Biochemist: The starting design is an 81-residue minibinder with this sequence: QSPEVRKVKRKMRRIFRKMKKLVERRRQNPSGKEAEKIINAGARLDRRGWRLVRKLKKKLTPEEYQQFARRLMELQQEVAQ

Its target is a thioredoxin domain-containing protein from Chitinophagaceae, or possibly one domain of it: MRKTLSFICVLVATINCSAQTQVPSAAEVLKPVYAKAAKENKNVLLIFHASWCVWCRKMDSSLHDNAVKPLIDKNYVTTHLSVYESDNKKELENAGALEMLTKLGGADLGIPYWVVLDKNGKLLADAQNKPGENSGCPATEEEVAHFISVLKKTSSLTEPQLKVIEKRFRVNDQ

In silico complex, binder last:
């Protein structure tokens, strides 16, 4: 009887672990991100994306390029929040992410939509190369110039380092 | 409405028709390589669509803009699944 109760307690624990497999809220994602940004004295590069978004994957591939990733990671804590998932994948969205995107001025401008926040969550810059125009995944000369200008203003990246990043993102204009 | 706005709206509707054809091809359960081609073609149409919607932003009501923007996003979701 008591030995079977131990197996029941294990099953209850696995049920609780399954309930914890829910995607974290936007606040739950950002709390450790802000803590790390404060500890390392970095800004946050926050990217709003979705699982279906091809240009979001191109953004990620560009940020993870072998020459680019060390430069970004040294200067930013980078994270993602999921928005605009299809009806059959809404469980992938971070609760509160769409509300946050809207408050940041990025609603209905397409994705990826990126922002630079300070360690306290204050908006420093965003993907809008003109008001109401989301540059998205930087690719064209104008889009990449905006991204580079934001990086220059919100990090300690040097001109040679910015050139490395510029060159990689310009590849997306094909 | 102006001839310029009508022309851009026609281009947007053409993009939507092309994306709907990609959705139909996607639903035919293509090979992984063919599916990737369809998804990449959808991404190129999506990029063109956003450039056109931006041209209309100042000339449309907020509601009309949102209809075009959301329709474009919905079609890309369906292509990319």
């Amino acid at each position: 009887m008591r030995k079977t109760l131990s197996f029941i307690c294990v099953l209850v624990a696995t049920i609780n672990c399954s309930a914890q497999t829910q995607v974290p809220s936007a606040a739950e994602v950002l709390k450790p991100v802000y803590a790390k940004a404060a500890k390392e004295n970095k800004n946050v590069l926050l990217i709003f994306h979705a699982s279906w978004c091809v240009w979001c994957r191109k953004m990620d591939s560009s940020l993870h390029d072998n020459a680019v990733k060390p430069l970004i990671d040294k200067n930013y804590v980078t994270t993602h929040l999921s928005v605009y998932e299809s009806d059959n994948k809404k469980e992938l969205e971070n609760a509160g992410a769409l509300e946050m995107l809207t408050k940041l001025g990025g609603a209905d401008l397409g994705i990826p939509y990126w922002v630079v926040l300070d360690k306290n969550g204050k908006l420093l810059a965003d993907a809008q190369n003109k008001p109401g125009e989301n540059s998205g995944c930087p690719a064209t000369e104008e889009e990449v110039a905006h991204f580079i200008s934001v990086l220059k203003k919100t990090s300690s990246l040097t001109e040679p380092q910015l050139k490395v990043i510029e060159k990689r993102f310009r590849v997306n204009d094909q | 409405q102006s001839p310029e706005v009508r022309k851009v709206k026609r281009k947007m509707r053409r993009i939507f028709r092309k994306m709907k054809k990609l959705v139909e091809r996607r639903r035919q359960n293509p090979s992984g390589k063919e599916a990737e081609k369809i998804i990449n073609a959808g991404a190129r149409l999506d990029r063109r669509g956003w450039r056109l919607v931006r041209k209309l932003k100042k000339k449309l009501t907020p509601e009309e803009y949102q209809q075009f923007a959301r329709r474009l996003m919905e079609l890309q979701q369906e292509v990319a699944q």

How does the binder sit?

Structural biologist: Every structure and binding outcome here is computed rather than measured. On the binder's second helix, Ala43 and Arg47 meet the target's Val54 and Trp55, and Arg47 forms a salt bridge with target Glu143. Binder Trp50 covers the target's Asp108–Gly110 loop, while Arg54 and Lys57 reach its Gly132–Asn134 stretch. On the third helix, Tyr65, Gln66 and Arg70 bond to target Asp108, and Met73, Gln76, Gln77 and Ala80 surround target Trp52.

Biochemist: With that as the baseline, and mutations always in the binder, does Arg70 to Tyr make it less effective?

Structural biologist: No, it is predicted to be about equally effective. The salt bridge with target Asp108 gives way to a hydrogen bond and packing, so a positive charge seems optional here. Binder Arg54 also trades its hydrogen bond to target Asn134 for a salt bridge with Glu133. The baseline keeps Arg70.

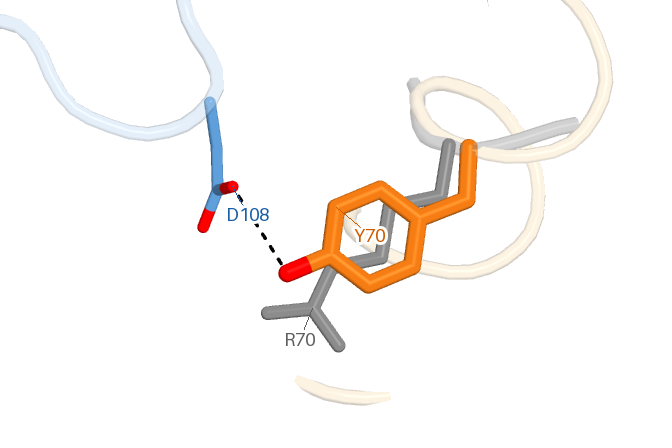
Arg70 to Tyr beside Asp108, with the old side chain gray, the new one orange and target residues blue. These views use one predicted model apiece and draw its polar contacts as dashes; the text follows the consensus of the predictions, so the two can differ.

Biochemist: Do Ala43 to Gln, Arg47 to Trp and Trp50 to Asn together compromise binding?

Structural biologist: Yes, severely, in the prediction. Gln43 loses the backbone hydrogen bond to target Trp55, Trp47 cannot pair with target Glu143, and little Asn50 lets go of the loop. The binder moves, and its Tyr65 and Gln66 lose their bonds to target Asp108. Blame can't be divided among the mutations, and none is kept.

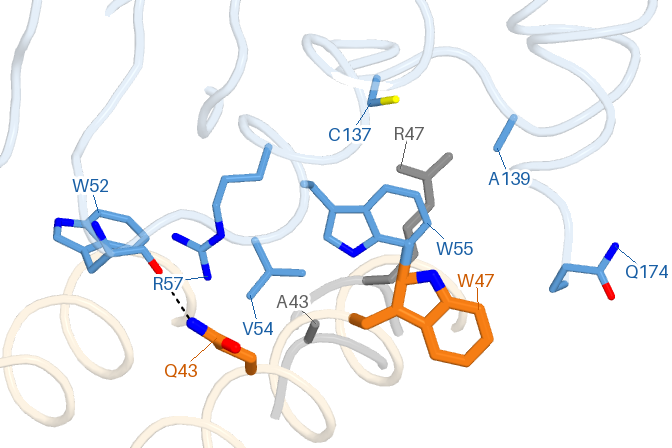
Arg47 to Trp and Ala43 to Gln, with target residues including Val54, Trp55 and Cys137.

Biochemist: What would you expect from Asp46 to Trp, Trp50 to Phe and Gln77 to Val?

Structural biologist: Probably weaker binding. Asp46, on the second helix, only grazes target Trp55, whereas Trp46 lies against Trp52, Trp55, Gly110 and Ile111. But Phe50 no longer reaches target Asp108, and Val77 lacks the amide to bond with the backbone of target Tyr84. The added packing may not repay those losses. The baseline stands.

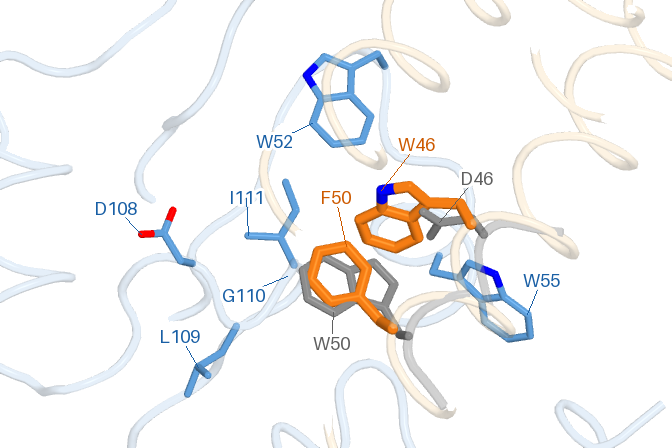
Trp50 to Phe and Asp46 to Trp, with the target's Trp52, Trp55 and Asp108–Ile111.

Biochemist: Does Asp46 to Glu make the binder less effective?

Structural biologist: No, the prediction is that it becomes more effective. The side chain keeps its charge and gains a carbon, brushing target Trp52 instead of Trp55. Such faint contact doesn't explain the gain, though glutamate generally suits a helix better than aspartate. Glu46 enters the baseline.

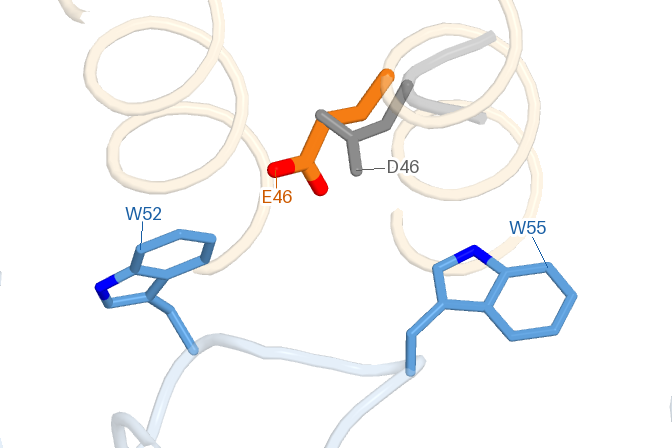
Asp46 to Glu near the target's Trp52 and Trp55.

Biochemist: Do Arg47 to Phe, Met73 to Leu and Ala80 to Lys compromise binding relative to this baseline?

Structural biologist: Yes, predicted binding is far worse, and the binder can't be placed reliably. In the baseline, Arg47 rests on target Trp55 and bonds to Glu143 and the Cys137 backbone; phenylalanine could offer only the packing. The other mutations put a branched chain and a long, charged one where Met73 and Ala80 meet target Trp52. Any might be responsible, and all are dropped.

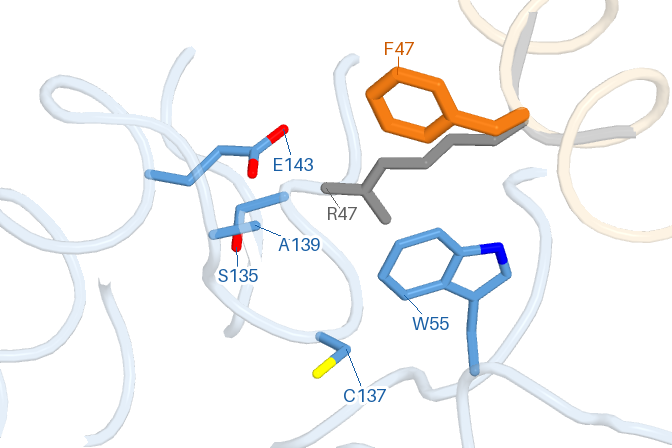
Arg47 to Phe, laid onto the earlier pose, with target residues including Trp55, Cys137 and Glu143.

Biochemist: What should Ala43 to Asn, Gln66 to Ile and Gln81 to Glu do?

Structural biologist: Probably weaken binding greatly, again with no trustworthy placement. Asparagine could crowd the spot where Ala43 meets target Val54, and isoleucine can't make Gln66's hydrogen bond to target Asp108. Glu81 adds charge at the binder's tip, where Gln81 bonds to target Ser86. These are only possible causes. The baseline is unchanged.

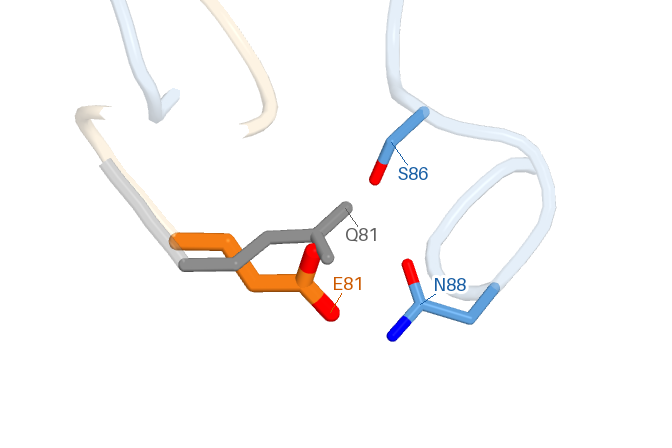
Gln81 to Glu, laid onto the earlier pose, beside the target's Ser86 and Asn88.

Biochemist: Is the binder less effective with Lys7 to Arg?

Structural biologist: No, it is modelled as about equally effective. This first-helix position makes no lasting contact with the target either way, and the charge is preserved. Lys7 stays.

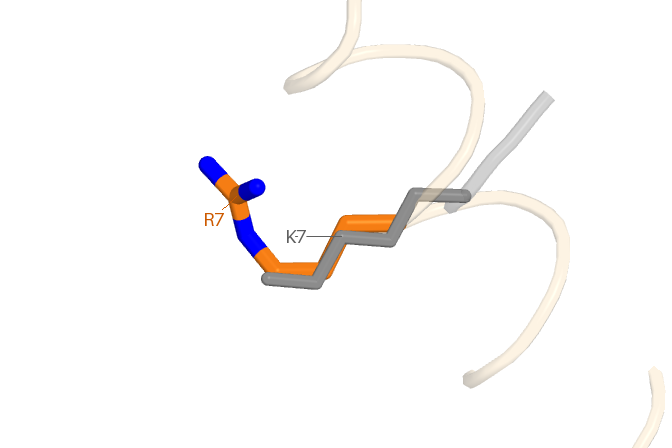
Lys7 to Arg, with no target residue close enough to be drawn.

Biochemist: Do Ile39 to Ala, Trp50 to Glu and Lys57 to Glu compromise binding?

Structural biologist: Yes, heavily, by the prediction. Ile39, on the second helix, is marginal to the interface, as is its replacement. Glu50 leaves the loop and only skims target Asp87 and Lys90, while Glu57 loses target Gly132. The binder settles differently, without the bonds from Tyr65 and Gln66 to target Asp108. The new acids may be repelled by the target's Asp108 and Glu133. Nothing carries forward.

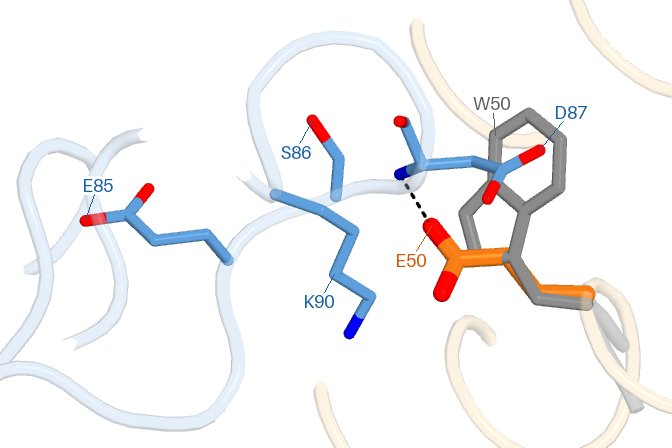
Trp50 to Glu, with the old binder laid onto the new pose, near the target's Glu85, Ser86, Asp87 and Lys90.

Biochemist: What would you expect Tyr65 to His to do, if anything?

Structural biologist: Probably next to nothing. The shorter ring stays against target Asp108 but loses the hydrogen bond to its backbone. Binder Ala69 now touches Asp108 and binder Arg54 pairs with target Glu143, which may compensate. The baseline retains Tyr65.

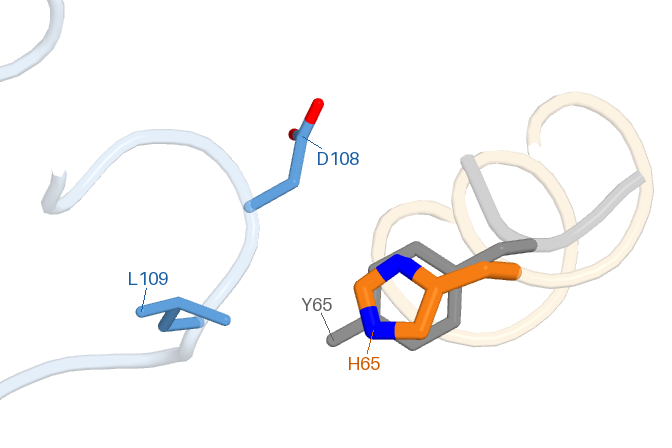
Tyr65 to His beside the target's Asp108 and Leu109.

Biochemist: Does Glu46 to Gln make the binder less effective?

Structural biologist: Yes, it is predicted to be less effective. Both side chains just brush target Trp52, so contacts don't explain it. Glutamine has the length without the charge, and aspartate the charge without the length, which suggests that both matter. Glu46 remains.

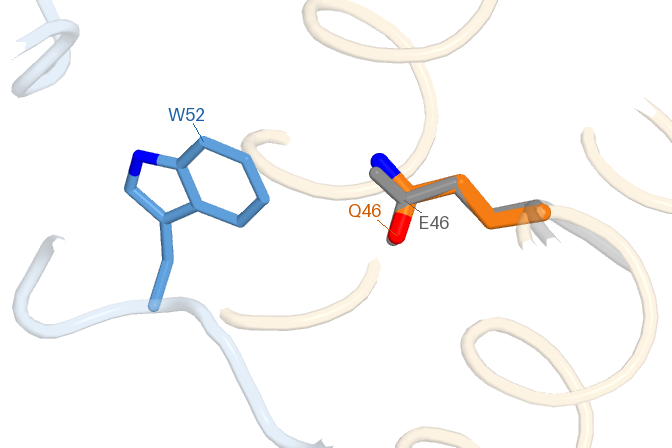
Glu46 to Gln near the target's Trp52.

Biochemist: Do Ala43 to Leu, Lys57 to Met and Gln81 to Asn compromise binding?

Structural biologist: Yes, the predicted loss is large, with no dependable binding position. Leucine may be too bulky beside target Val54 and Trp55. Methionine removes Lys57's charge near target Gly132, and asparagine shortens the side chain bonded to target Ser86. Ala43 has now been enlarged in several very poor variants, though never alone. The baseline holds.

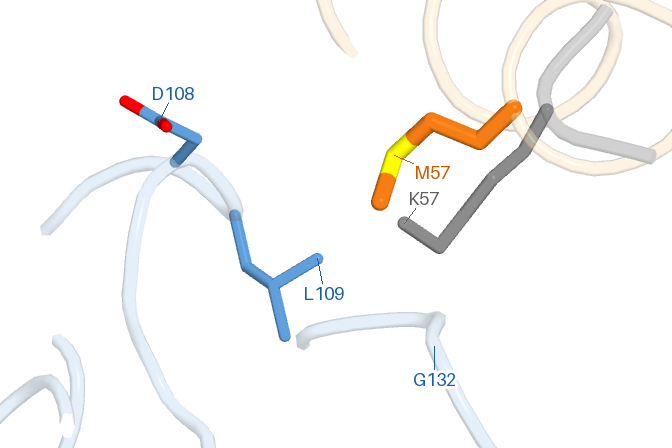
Lys57 to Met, laid onto the earlier pose, with the target's Asp108, Leu109 and Gly132.

Biochemist: What do you expect of Glu46 to Met, Arg54 to Ser and Ala80 to Met?

Structural biologist: Probably a weaker binder. Met46 loses even the light touch on target Trp52. Ser54 still meets target Glu133 but lacks arginine's bond to the Asn134 backbone, while Met80 keeps target Trp52 and adds Val54. Losing Glu46 is a plausible cause, given the glutamine result, but it isn't isolated here. None is adopted.

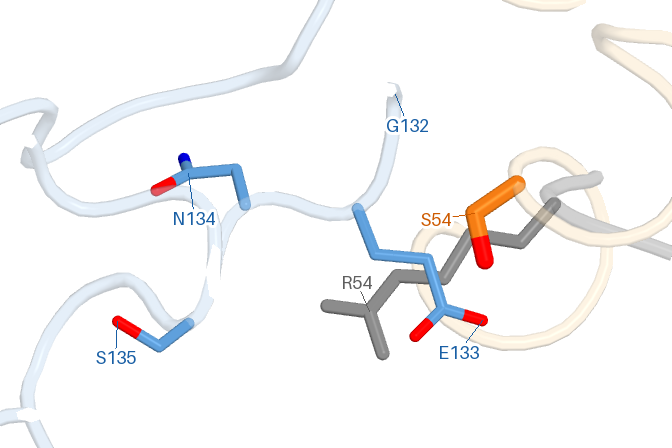
Arg54 to Ser beside the target's Gly132–Ser135 stretch.

Biochemist: Does Gln81 to Asn alone make the binder less effective?

Structural biologist: No, predicted binding is about the same. The shorter amide keeps the hydrogen bond to target Ser86 and also bonds with and leans on Lys89, to no evident benefit. That points to Leu43, Met57 or both in the earlier combination. Gln81 stays.

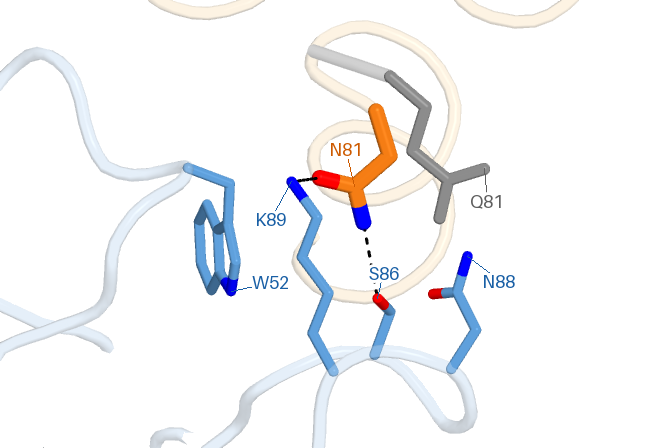
Gln81 to Asn, with target residues including Ser86 and Lys89.

Biochemist: Does Lys57 to Ala compromise binding?

Structural biologist: Yes, the prediction is weaker. Alanine falls short of target Gly132, and a new contact between binder Tyr65 and target Leu109 doesn't make up for it. Lysine's reach, and perhaps its charge near this acidic surface, appears useful. The baseline keeps it.

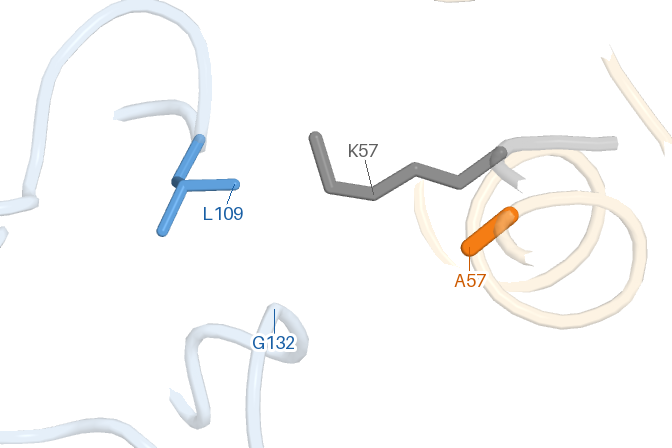
Lys57 to Ala near the target's Leu109 and Gly132.

Biochemist: What would you expect from Trp50 to Phe, Arg54 to Gly and Glu74 to Lys?

Structural biologist: Probably stronger binding. Phe50 gives up target Asp108 but still covers Leu109 and Gly110. Gly54 loses the bond to target Asn134, and position 74, on the third helix, stays off the target before and after. Elsewhere, binder Lys55 gains a salt bridge with target Glu133, Arg47 a bond to the target's Ser135 backbone, and Tyr65 contact with target Leu109. Removing Arg54's side chain may let its neighbours approach, but no mutation can be credited alone, and Phe50 also appeared in a weaker variant. All three join the baseline.

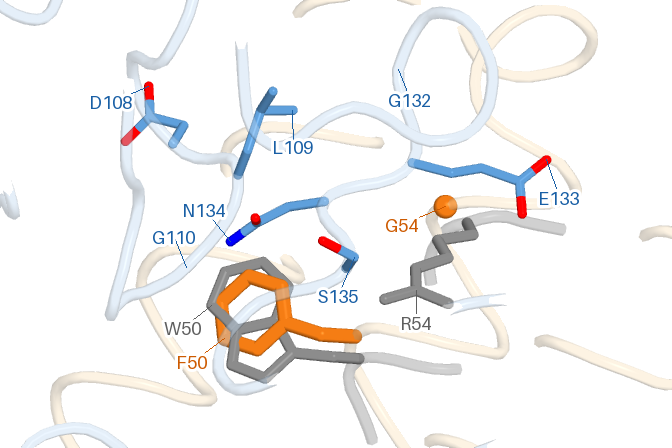
Trp50 to Phe and Arg54 to Gly, with the target's Asp108–Gly110 and Gly132–Ser135 stretches.

Biochemist: Do Glu46 to Gln, Arg47 to Thr and Phe50 to Val make that binder less effective?

Structural biologist: Yes, it is predicted to be far less effective. Gln46, already unfavorable alone, still skims target Trp52. Thr47 hardly reaches target Trp55 and loses the bonds to Ser135, Cys137 and Glu143, while Val50 only grazes target Leu109. Binder Ala43, Lys55 and Gln66 lose their bonds too, suggesting that short side chains loosen the wider interface. These mutations are discarded.

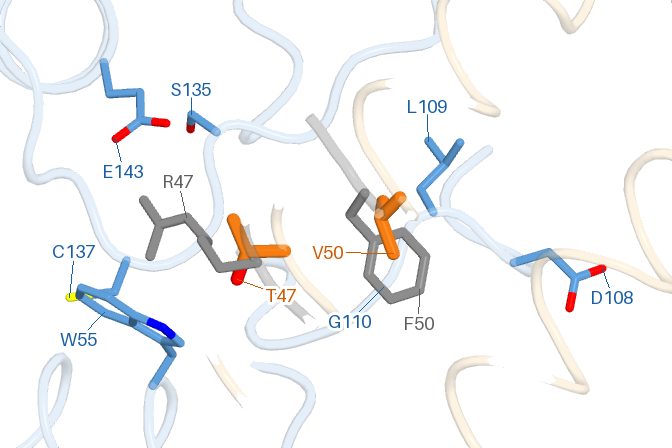
Arg47 to Thr and Phe50 to Val, with target residues including Trp55, Leu109 and Glu143.

Biochemist: Which design is best overall?

Structural biologist: The one with Asp46 to Glu, Trp50 to Phe, Arg54 to Gly and Glu74 to Lys. It has a confidently modelled interface and is predicted to bind better than the start: QSPEVRKVKRKMRRIFRKMKKLVERRRQNPSGKEAEKIINAGARLERRGFRLVGKLKKKLTPEEYQQFARRLMKLQQEVAQ

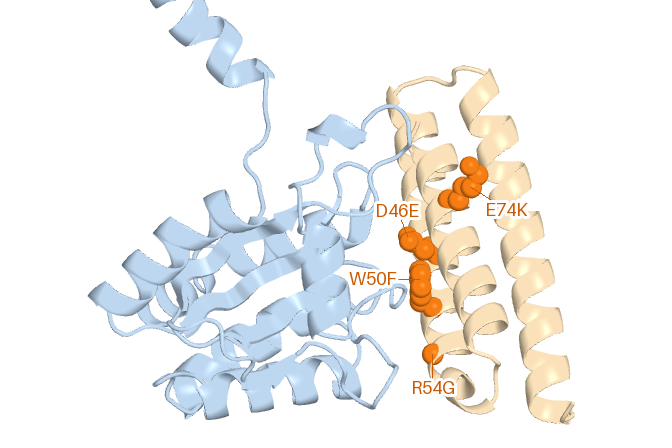
The final complex, with the target pale blue, the binder pale orange and side chains that differ from the start as orange spheres.

Biochemist: So what does this target want from a binder?

Structural biologist: On the second helix, the predictions favor small Ala43 against target Val54 and Trp55, Arg47 spanning target Trp55 and Glu143, and an aromatic ring at position 50 over target Leu109 and Gly110. Every variant that enlarges Ala43, replaces Arg47 or removes that ring fares far worse, although always alongside other mutations. Single changes support Glu46 and Lys57. Binder Arg51 and Lys55 supply positive partners for target Glu143 and Glu133, while position 54 can be tiny, at least alongside Phe50 and Lys74.

On the third helix, the favored design gathers Tyr65, Gln66 and Arg70 around target Asp108, with some latitude at 65 and 70. Met73, Gln76, Gln77 and Ala80 enclose target Trp52, and Gln77's amide bonds to the target's Tyr84 backbone. The predictions argue against acids at 50 and 57, against neutralizing Glu46, and against assuming that extra contact means tighter binding.